Biochemist: The target is a class I SAM-dependent methyltransferase from Pseudomonadota.

Target sequence: MTDTKPITEHWTHVASQWIDWAGRPGHDAFWKYRDGLAAYVGRGTGRALEIGCGEGRVSRELKSLGYDVTASDAVTAMLDAARRADSAHRYVLADAASLPFAPASFDLVMAYNVLMDLDDMAAALRDARRVLKPGGLLFVS

Starting nanobody: QVQLVESGGGLVQVGGSLRLSCVVSGSFDDFSGAGWYRQAPGKRREMVADIDIFDDANYAGSVKGRFTISRDNAKKTSYLQMNNVKPEDTGVYYCRLNQFGSYWGQGTQVTVSS

A model of the two together, with the target as the first chain:
Amino acid sequence: MTDTKPITEHWTHVASQWIDWAGRPGHDAFWKYRDGLAAYVGRGTGRALEIGCGEGRVSRELKSLGYDVTASDAVTAMLDAARRADSAHRYVLADAASLPFAPASFDLVMAYNVLMDLDDMAAALRDARRVLKPGGLLFVS
Amino acid sequence: QVQLVESGGGLVQVGGSLRLSCVVSGSFDDFSGAGWYRQAPGKRREMVADIDIFDDANYAGSVKGRFTISRDNAKKTSYLQMNNVKPEDTGVYYCRLNQFGSYWGQGTQVTVSS
Repeated sequence: MTDTKPITEHWTHVASQWIDWAGRPGHDAFWKYRDGLAAYVGRGTGRALEIGCGEGRVSRELKSLGYDVTASDAVTAMLDAARRADSAHRYVLADAASLPFAPASFDLVMAYNVLMDLDDMAAALRDARRVLKPGGLLFVS
Repeated sequence: QVQLVESGGGLVQVGGSLRLSCVVSGSFDDFSGAGWYRQAPGKRREMVADIDIFDDANYAGSVKGRFTISRDNAKKTSYLQMNNVKPEDTGVYYCRLNQFGSYWGQGTQVTVSS
């Protein structure tokens, strides 16, 4: 993959286009699956982490379900957009493979449509499991 | 670029109080958590207190009940309130951020006089 930029650098370059595209209702599968996501995850008041939150649309859904939401992304422009949209209770710039949280910190860890876009999916999954409480829900799409 | 600046150190009498501050510049986000460490002359750097993103705090046994860690996300600042200080609290105090775990500030000297 000699011509492939690191995934974080790529998303930094295209962040504004993604933010605009992701905000349009009905443009991709998320808008069609929103009700199913809510039904599967369920309402709750626990601590939720979204890894790779982008402009915050899944975090906003989790917040509307009652969770105490921490949104994380490796791209500053994404977190800025998520914060402007009031997407979460906390916003953290972080590499998914090296999350700055203690083990067993979250009741729900969400990695919606993001793991295949990471440089090291296995490390990110291991770290997602590390920060998830025993018996917590890991949602990967 | 993230930078950490500790301040608030100085000379304090035994039994007195002092508040240390750690200001983070170049901030992109809310705190993921912070820690305070100290190093006395001739000793290893040791953890004093840490606070996670949910404001759950942990303390070294030697300071529990006397020191309080806190943070202010709006000011990008971590605080260490030191009450009822003892001579063994003398040392250089360093702050650290969880999300940038290799980053250390330059430290701030605390000297407890009898």

All structures and binding outcomes here are computed rather than measured.

Numbering sequentially along each chain, what does the nanobody mutation Asp56Pro do?

Structural biologist: Asp56, in CDR2, forms a salt bridge with target Arg47. With proline the modelled interaction gets weaker, and no reliable pose emerges. Losing the charge pair or constraining the backbone could be responsible.

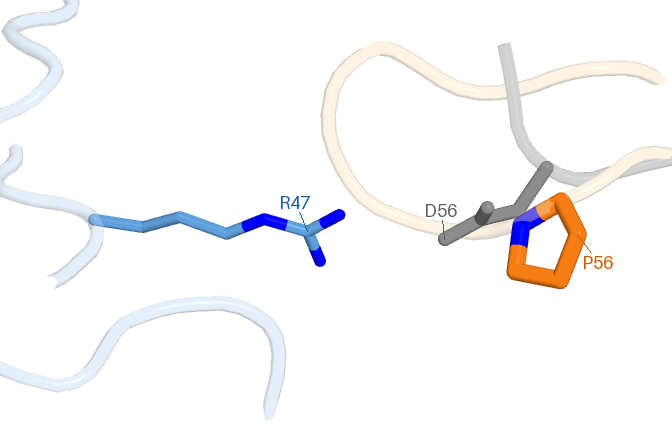
Asp56Pro is overlaid on the earlier pose near target Arg47, with the old side chain gray, the new orange and the target blue. These views use one predicted model apiece and draw its polar contacts as dashes; only those that persist from model to model count as bonds in the text.

Biochemist: What about Phe54Leu with Gln99Met?

Structural biologist: Phe54, in CDR2, rests against target Arg47, Arg90 and Phe106. Gln99, in CDR3, touches target Pro100 and hydrogen-bonds to the Leu93 backbone. The calculation disfavors the pair. The binder's placement is uncertain, and neither mutation can be blamed separately.

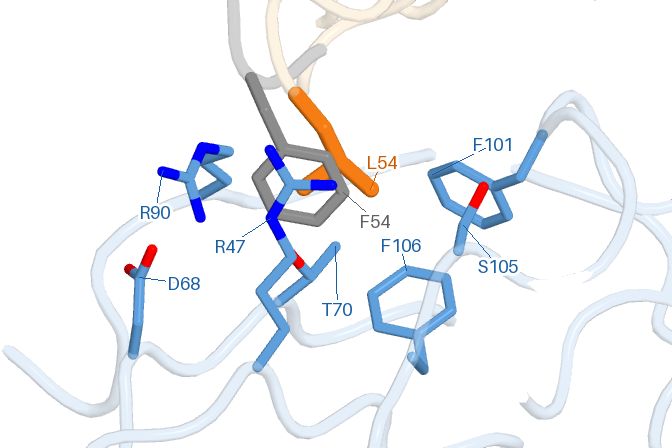
Phe54Leu is shown with target Arg47, Arg90 and Phe106.

Biochemist: And Phe54Glu alone?

Structural biologist: This replaces the same ring against target Arg47, Arg90 and Phe106, and the modelled interaction weakens. There is no dependable pose to inspect, but a charge complementary to the arginines apparently cannot replace aromatic packing.

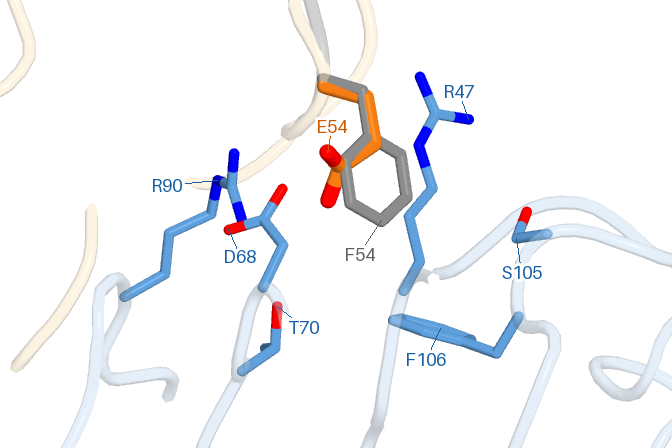
Phe54Glu is overlaid on the earlier pose near target Arg47, Arg90 and Phe106.

Biochemist: How does Asp29Ser fare?

Structural biologist: Asp29, in CDR1, contacts target Val92 and Leu93 and hydrogen-bonds to the latter's backbone. Serine is favored by the calculation, making this design the incumbent, the one subsequent trials build on. Those contacts persist, and binder Asp30 gains packing against target Tyr91. A small neutral group probably costs less to bury beside hydrophobic residues than a carboxylate.

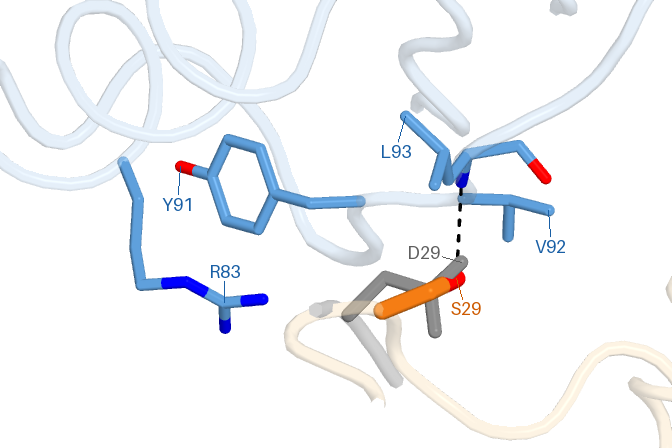
Asp29Ser is shown with target Tyr91, Val92 and Leu93.

Biochemist: What happens with Gln99Ser?

Structural biologist: In the incumbent, Gln99 lies against target Pro100. Shortening it weakens the modelled interaction. Serine only grazes target Leu93 and Pro100, and binder Phe100's new contacts with target Leu93, Ala94 and Asp95 seemingly fail to compensate.

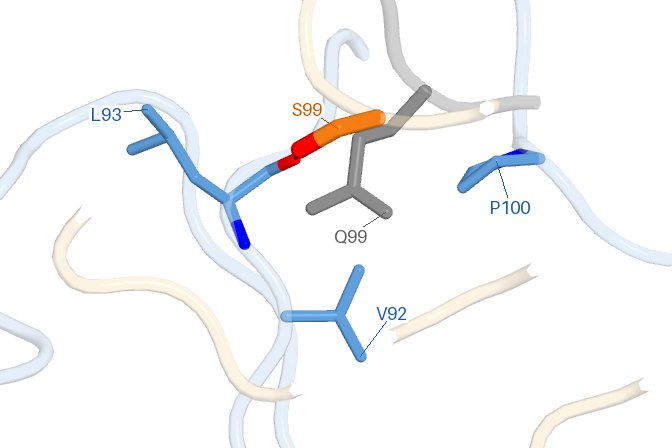
Gln99Ser appears beside target Leu93 and Pro100.

Biochemist: And Phe28Ile, in CDR1?

Structural biologist: Phe28 meets a target helix at Thr76, while its backbone hydrogen-bonds to target Arg83. The modelled interaction gets stronger, and the mutation is kept. Isoleucine retains both contacts and adds target Leu79 and Asp80, while binder Ser32 reaches target Phe101. The branched side chain may fit the helix surface better than a flat ring.

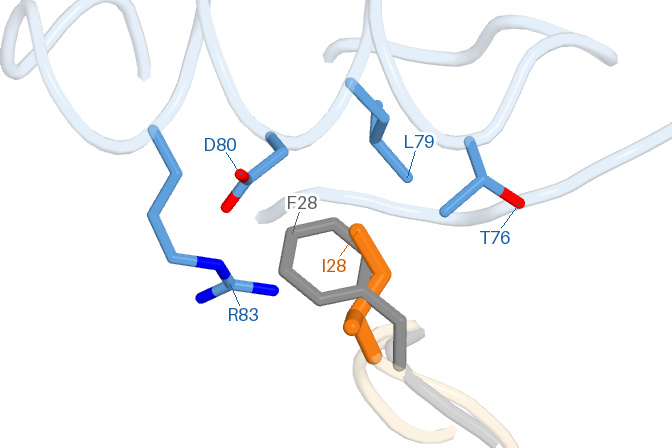
Phe28Ile is shown with target Thr76, Leu79, Asp80 and Arg83.

Biochemist: What does Asn98Gly do?

Structural biologist: Asn98, in CDR3, sits against target Pro100. The calculation disfavors glycine, which makes no lasting contact. Binder Ser32 also loses target Phe101, and binder Gln99 loses target Pro100, so a side chain here may help position its neighbours.

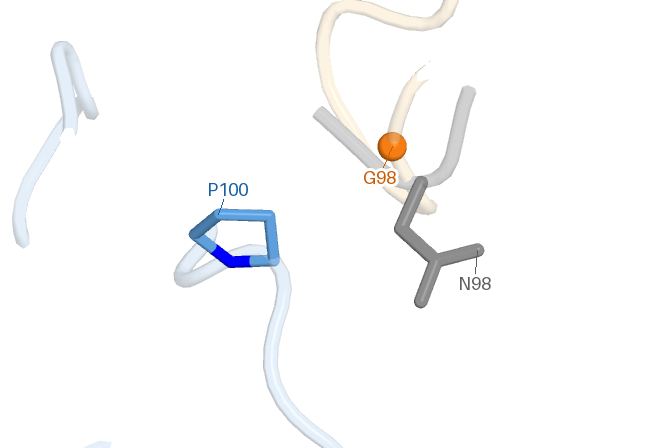
Asn98Gly appears beside target Pro100.

Biochemist: What about Gln99Ser now that the binder carries Ile28?

Structural biologist: Gln99 still leans on target Pro100, and the modelled interaction again gets weaker. Serine merely brushes target Leu93. Binder Phe100 gains the same contacts as before, but binder Ser32 and Asn98 lose their packing on target Phe101 and Pro100, respectively, suggesting a looser hold on that loop.

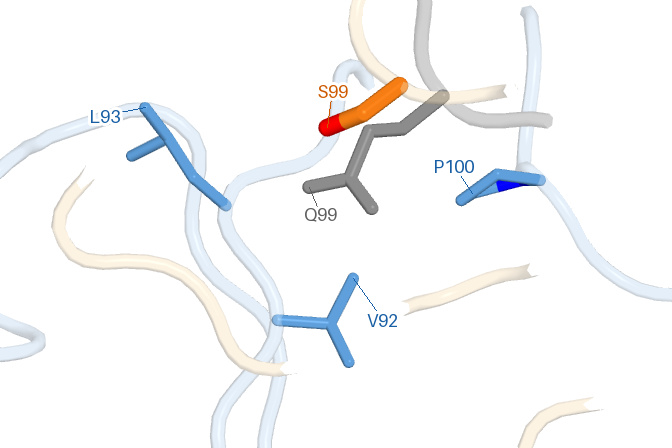
Gln99Ser is shown with target Val92, Leu93 and Pro100.

Biochemist: And Gln99Thr?

Structural biologist: Replacing that glutamine against target Pro100 with threonine is also disfavored by the calculation. Threonine hardly reaches target Leu93. Binder Phe100 picks up target Leu93 and Asp95, while binder Ser32 loses target Phe101. In this version of CDR3, short side chains seem unable to supply glutamine's packing.

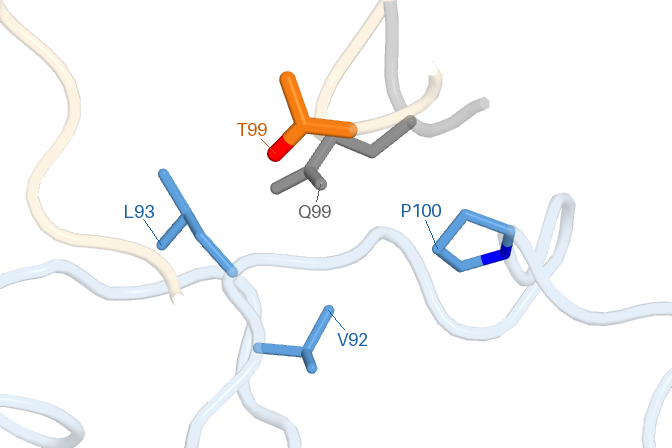
Gln99Thr is shown with target Val92, Leu93 and Pro100.

Biochemist: How does Ile53Phe fare?

Structural biologist: Ile53, in CDR2, nestles against target Arg90 and Phe101. The modelled interaction becomes much weaker, with no trustworthy pose. The ring may be too bulky for that space.

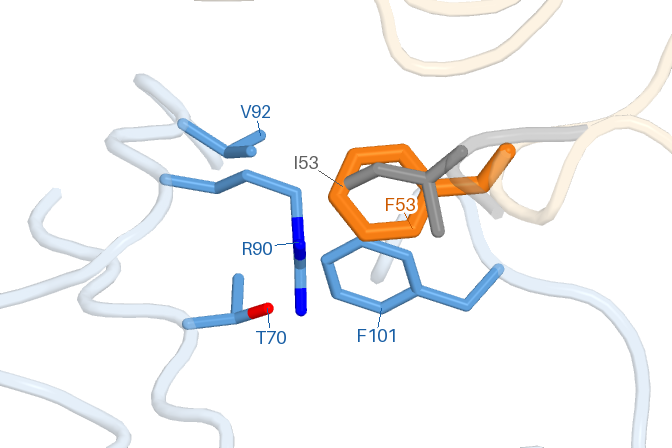
Ile53Phe appears with target Thr70, Arg90, Val92 and Phe101.

Biochemist: What about Ser32Glu?

Structural biologist: Ser32, in CDR1, touches target Pro100 and Phe101. This trial is disfavored by the calculation. Glutamate keeps only Pro100, while binder Ser29 and Gln99 lose packing on target Leu93 and Pro100, respectively. A longer, charged side chain probably suits this nonpolar patch poorly.

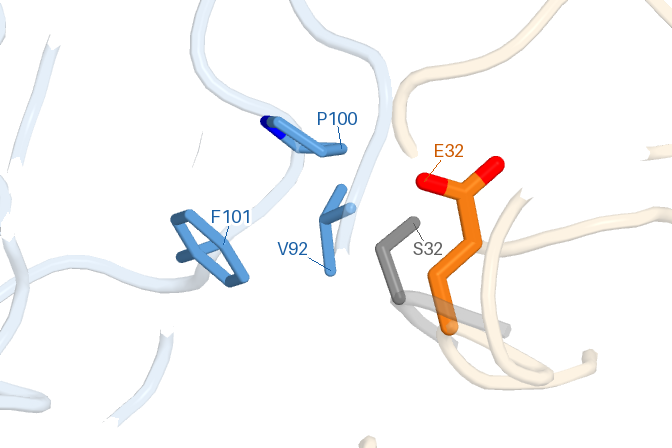
Ser32Glu is shown with target Val92, Pro100 and Phe101.

Biochemist: And Phe54Lys?

Structural biologist: The incumbent's Phe54 contacts target Arg47, Arg90, Ser105 and Phe106. Lysine is strongly disfavored by the calculation, and the binder cannot be placed reliably. It plausibly combines lost ring packing with repulsion from the arginines.

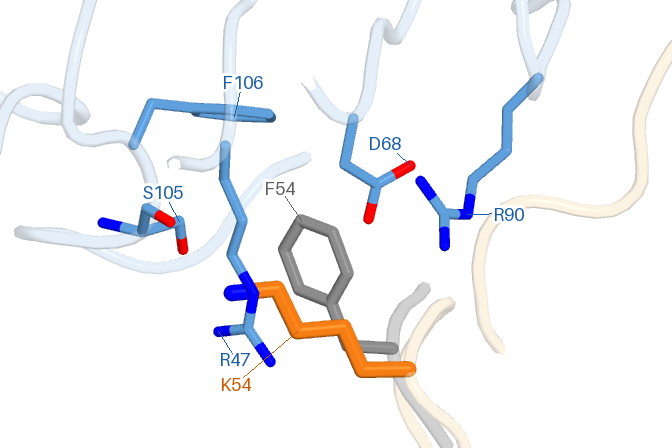
Phe54Lys is overlaid on the earlier pose near target Arg47, Arg90 and Phe106.

Biochemist: What happens with Phe31Ile, Asn98Leu, Gln99Ser and Phe100Met together?

Structural biologist: Binder Asn98 and Gln99 both touch target Pro100, whereas Phe31 in CDR1 and Phe100 in CDR3 have no stable target contact. The modelled interaction strengthens, and all four mutations enter the incumbent. Leu98 spans target Pro100 and Phe101, Ser99 now contacts target Pro100, and binder Ser32 gains target Val92. Ile31 and Met100 make no persistent contact. Leucine's hydrophobic packing may help, though no mutation is isolated. Since Ser99 was disfavored alone, its effect may depend on its neighbours or be outweighed by them.

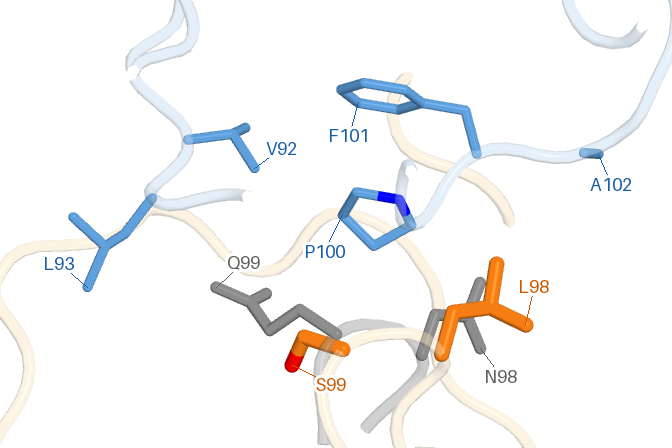
Asn98Leu and Gln99Ser appear with target Leu93, Pro100 and Phe101.

Biochemist: What does Ser27Glu do?

Structural biologist: Ser27, in CDR1, only skims target Leu93. With glutamate, the modelled interaction gets far weaker. The carboxylate lies near target Asp80, and binder Ile28 loses target Leu79. Binder Ser32 loses both target Phe101 and a hydrogen bond to the target's Pro100 backbone. Charge repulsion likely unsettles CDR1.

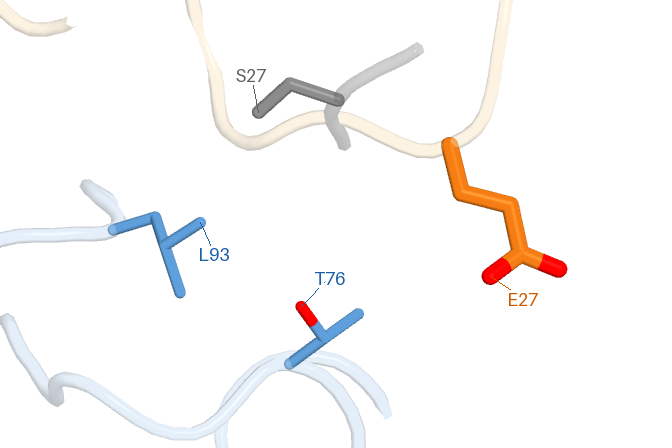
Ser27Glu is shown with target Thr76 and Leu93.

Biochemist: How about Gly33Leu with Gly101Arg?

Structural biologist: Gly33, in CDR1, lightly touches target Pro100, and Gly101, in CDR3, has no consistent contact. The calculation strongly favors the pair, and both are kept. Leu33 only grazes target Pro100 and Phe101, and Arg101 finds no steady partner. Binder Ser99 gains a hydrogen bond to the target's Leu93 backbone, and binder Met100 settles against target Ala74 and Leu93. Meanwhile, binder Ser32 and Leu98 lose target Phe101, and Ser99 loses target Pro100. The loops may be repositioned, but these contacts do not explain so large a gain.

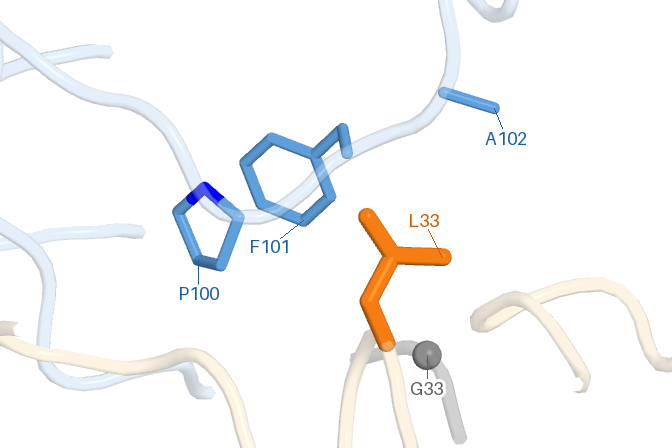
Gly33Leu appears with target Pro100, Phe101 and Ala102.

Biochemist: And Ser29Arg, Asp52Ser, Ile53Leu and Phe54Leu together?

Structural biologist: Binder Ser29 holds target Val92 and Leu93. In CDR2, Asp52 brushes target Ala102, Ile53 meets target Arg90 and Phe101, and Phe54 covers target Arg47, Arg90, Ser105 and Phe106. The modelled interaction weakens greatly, and the pose moves. Arg29 forms a salt bridge with target Asp80 but presses against the like-charged Arg83. Ser52 skims target Pro100 and Phe101, Leu53 keeps only target Arg90, and Leu54 trades target Ser105 for Phe101. Binder Ile28 loses its helix packing, which may outweigh the new salt bridge, though no single mutation can be blamed.

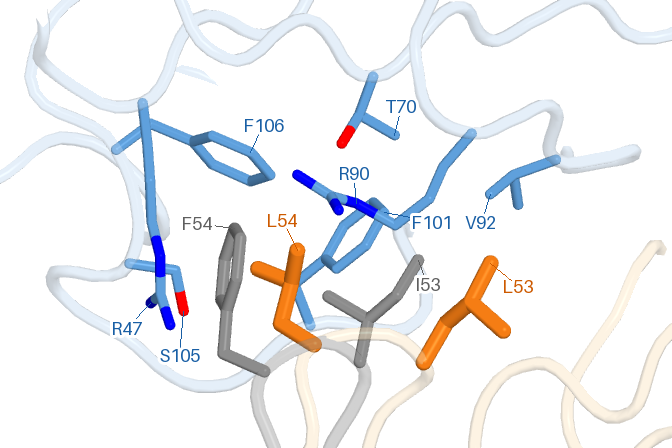
Phe54Leu and Ile53Leu appear with target Arg47, Arg90, Phe101 and Phe106.

Biochemist: Which design comes out best overall?

Structural biologist: The incumbent carrying Phe28Ile, Asp29Ser, Phe31Ile, Gly33Leu, Asn98Leu, Gln99Ser, Phe100Met and Gly101Arg. Its modelled interaction is far stronger than the starting design's, and its interface is predicted with confidence.

Final sequence: QVQLVESGGGLVQVGGSLRLSCVVSGSISDISLAGWYRQAPGKRREMVADIDIFDDANYAGSVKGRFTISRDNAKKTSYLQMNNVKPEDTGVYYCRLLSMRSYWGQGTQVTVSS

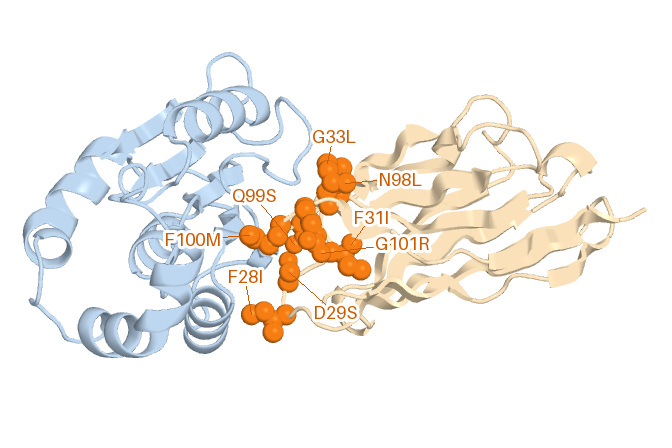
The final complex shows the target pale blue, the binder pale orange and the changed side chains as orange spheres.

Biochemist: So what does this target want from a binder?

Structural biologist: In CDR1, the predictions favor branched, hydrophobic Ile28 against the target helix, and small, neutral Ser29 and Ser32 bonding to the backbone of target Leu93 and Pro100. Binder Asp30, never varied, forms a salt bridge with target Arg83 and hydrogen-bonds to the Tyr91 backbone.

In CDR2, they favor Ile53 against target Arg90 and Phe101, and aromatic Phe54 against the target's arginines and Phe106. In CDR3, they favor a combination: hydrophobic Leu98 on target Pro100, small Ser99 bonding to target Leu93, and flexible Met100 across target Ala74, Leu93, Ala94 and Asp95, with binder Leu33 and Arg101 added as a pair.

They argue against glutamate at binder positions 27 and 32, phenylalanine at 53, either charge at 54, proline at 56, glycine at 98, and shortening residue 99 on its own.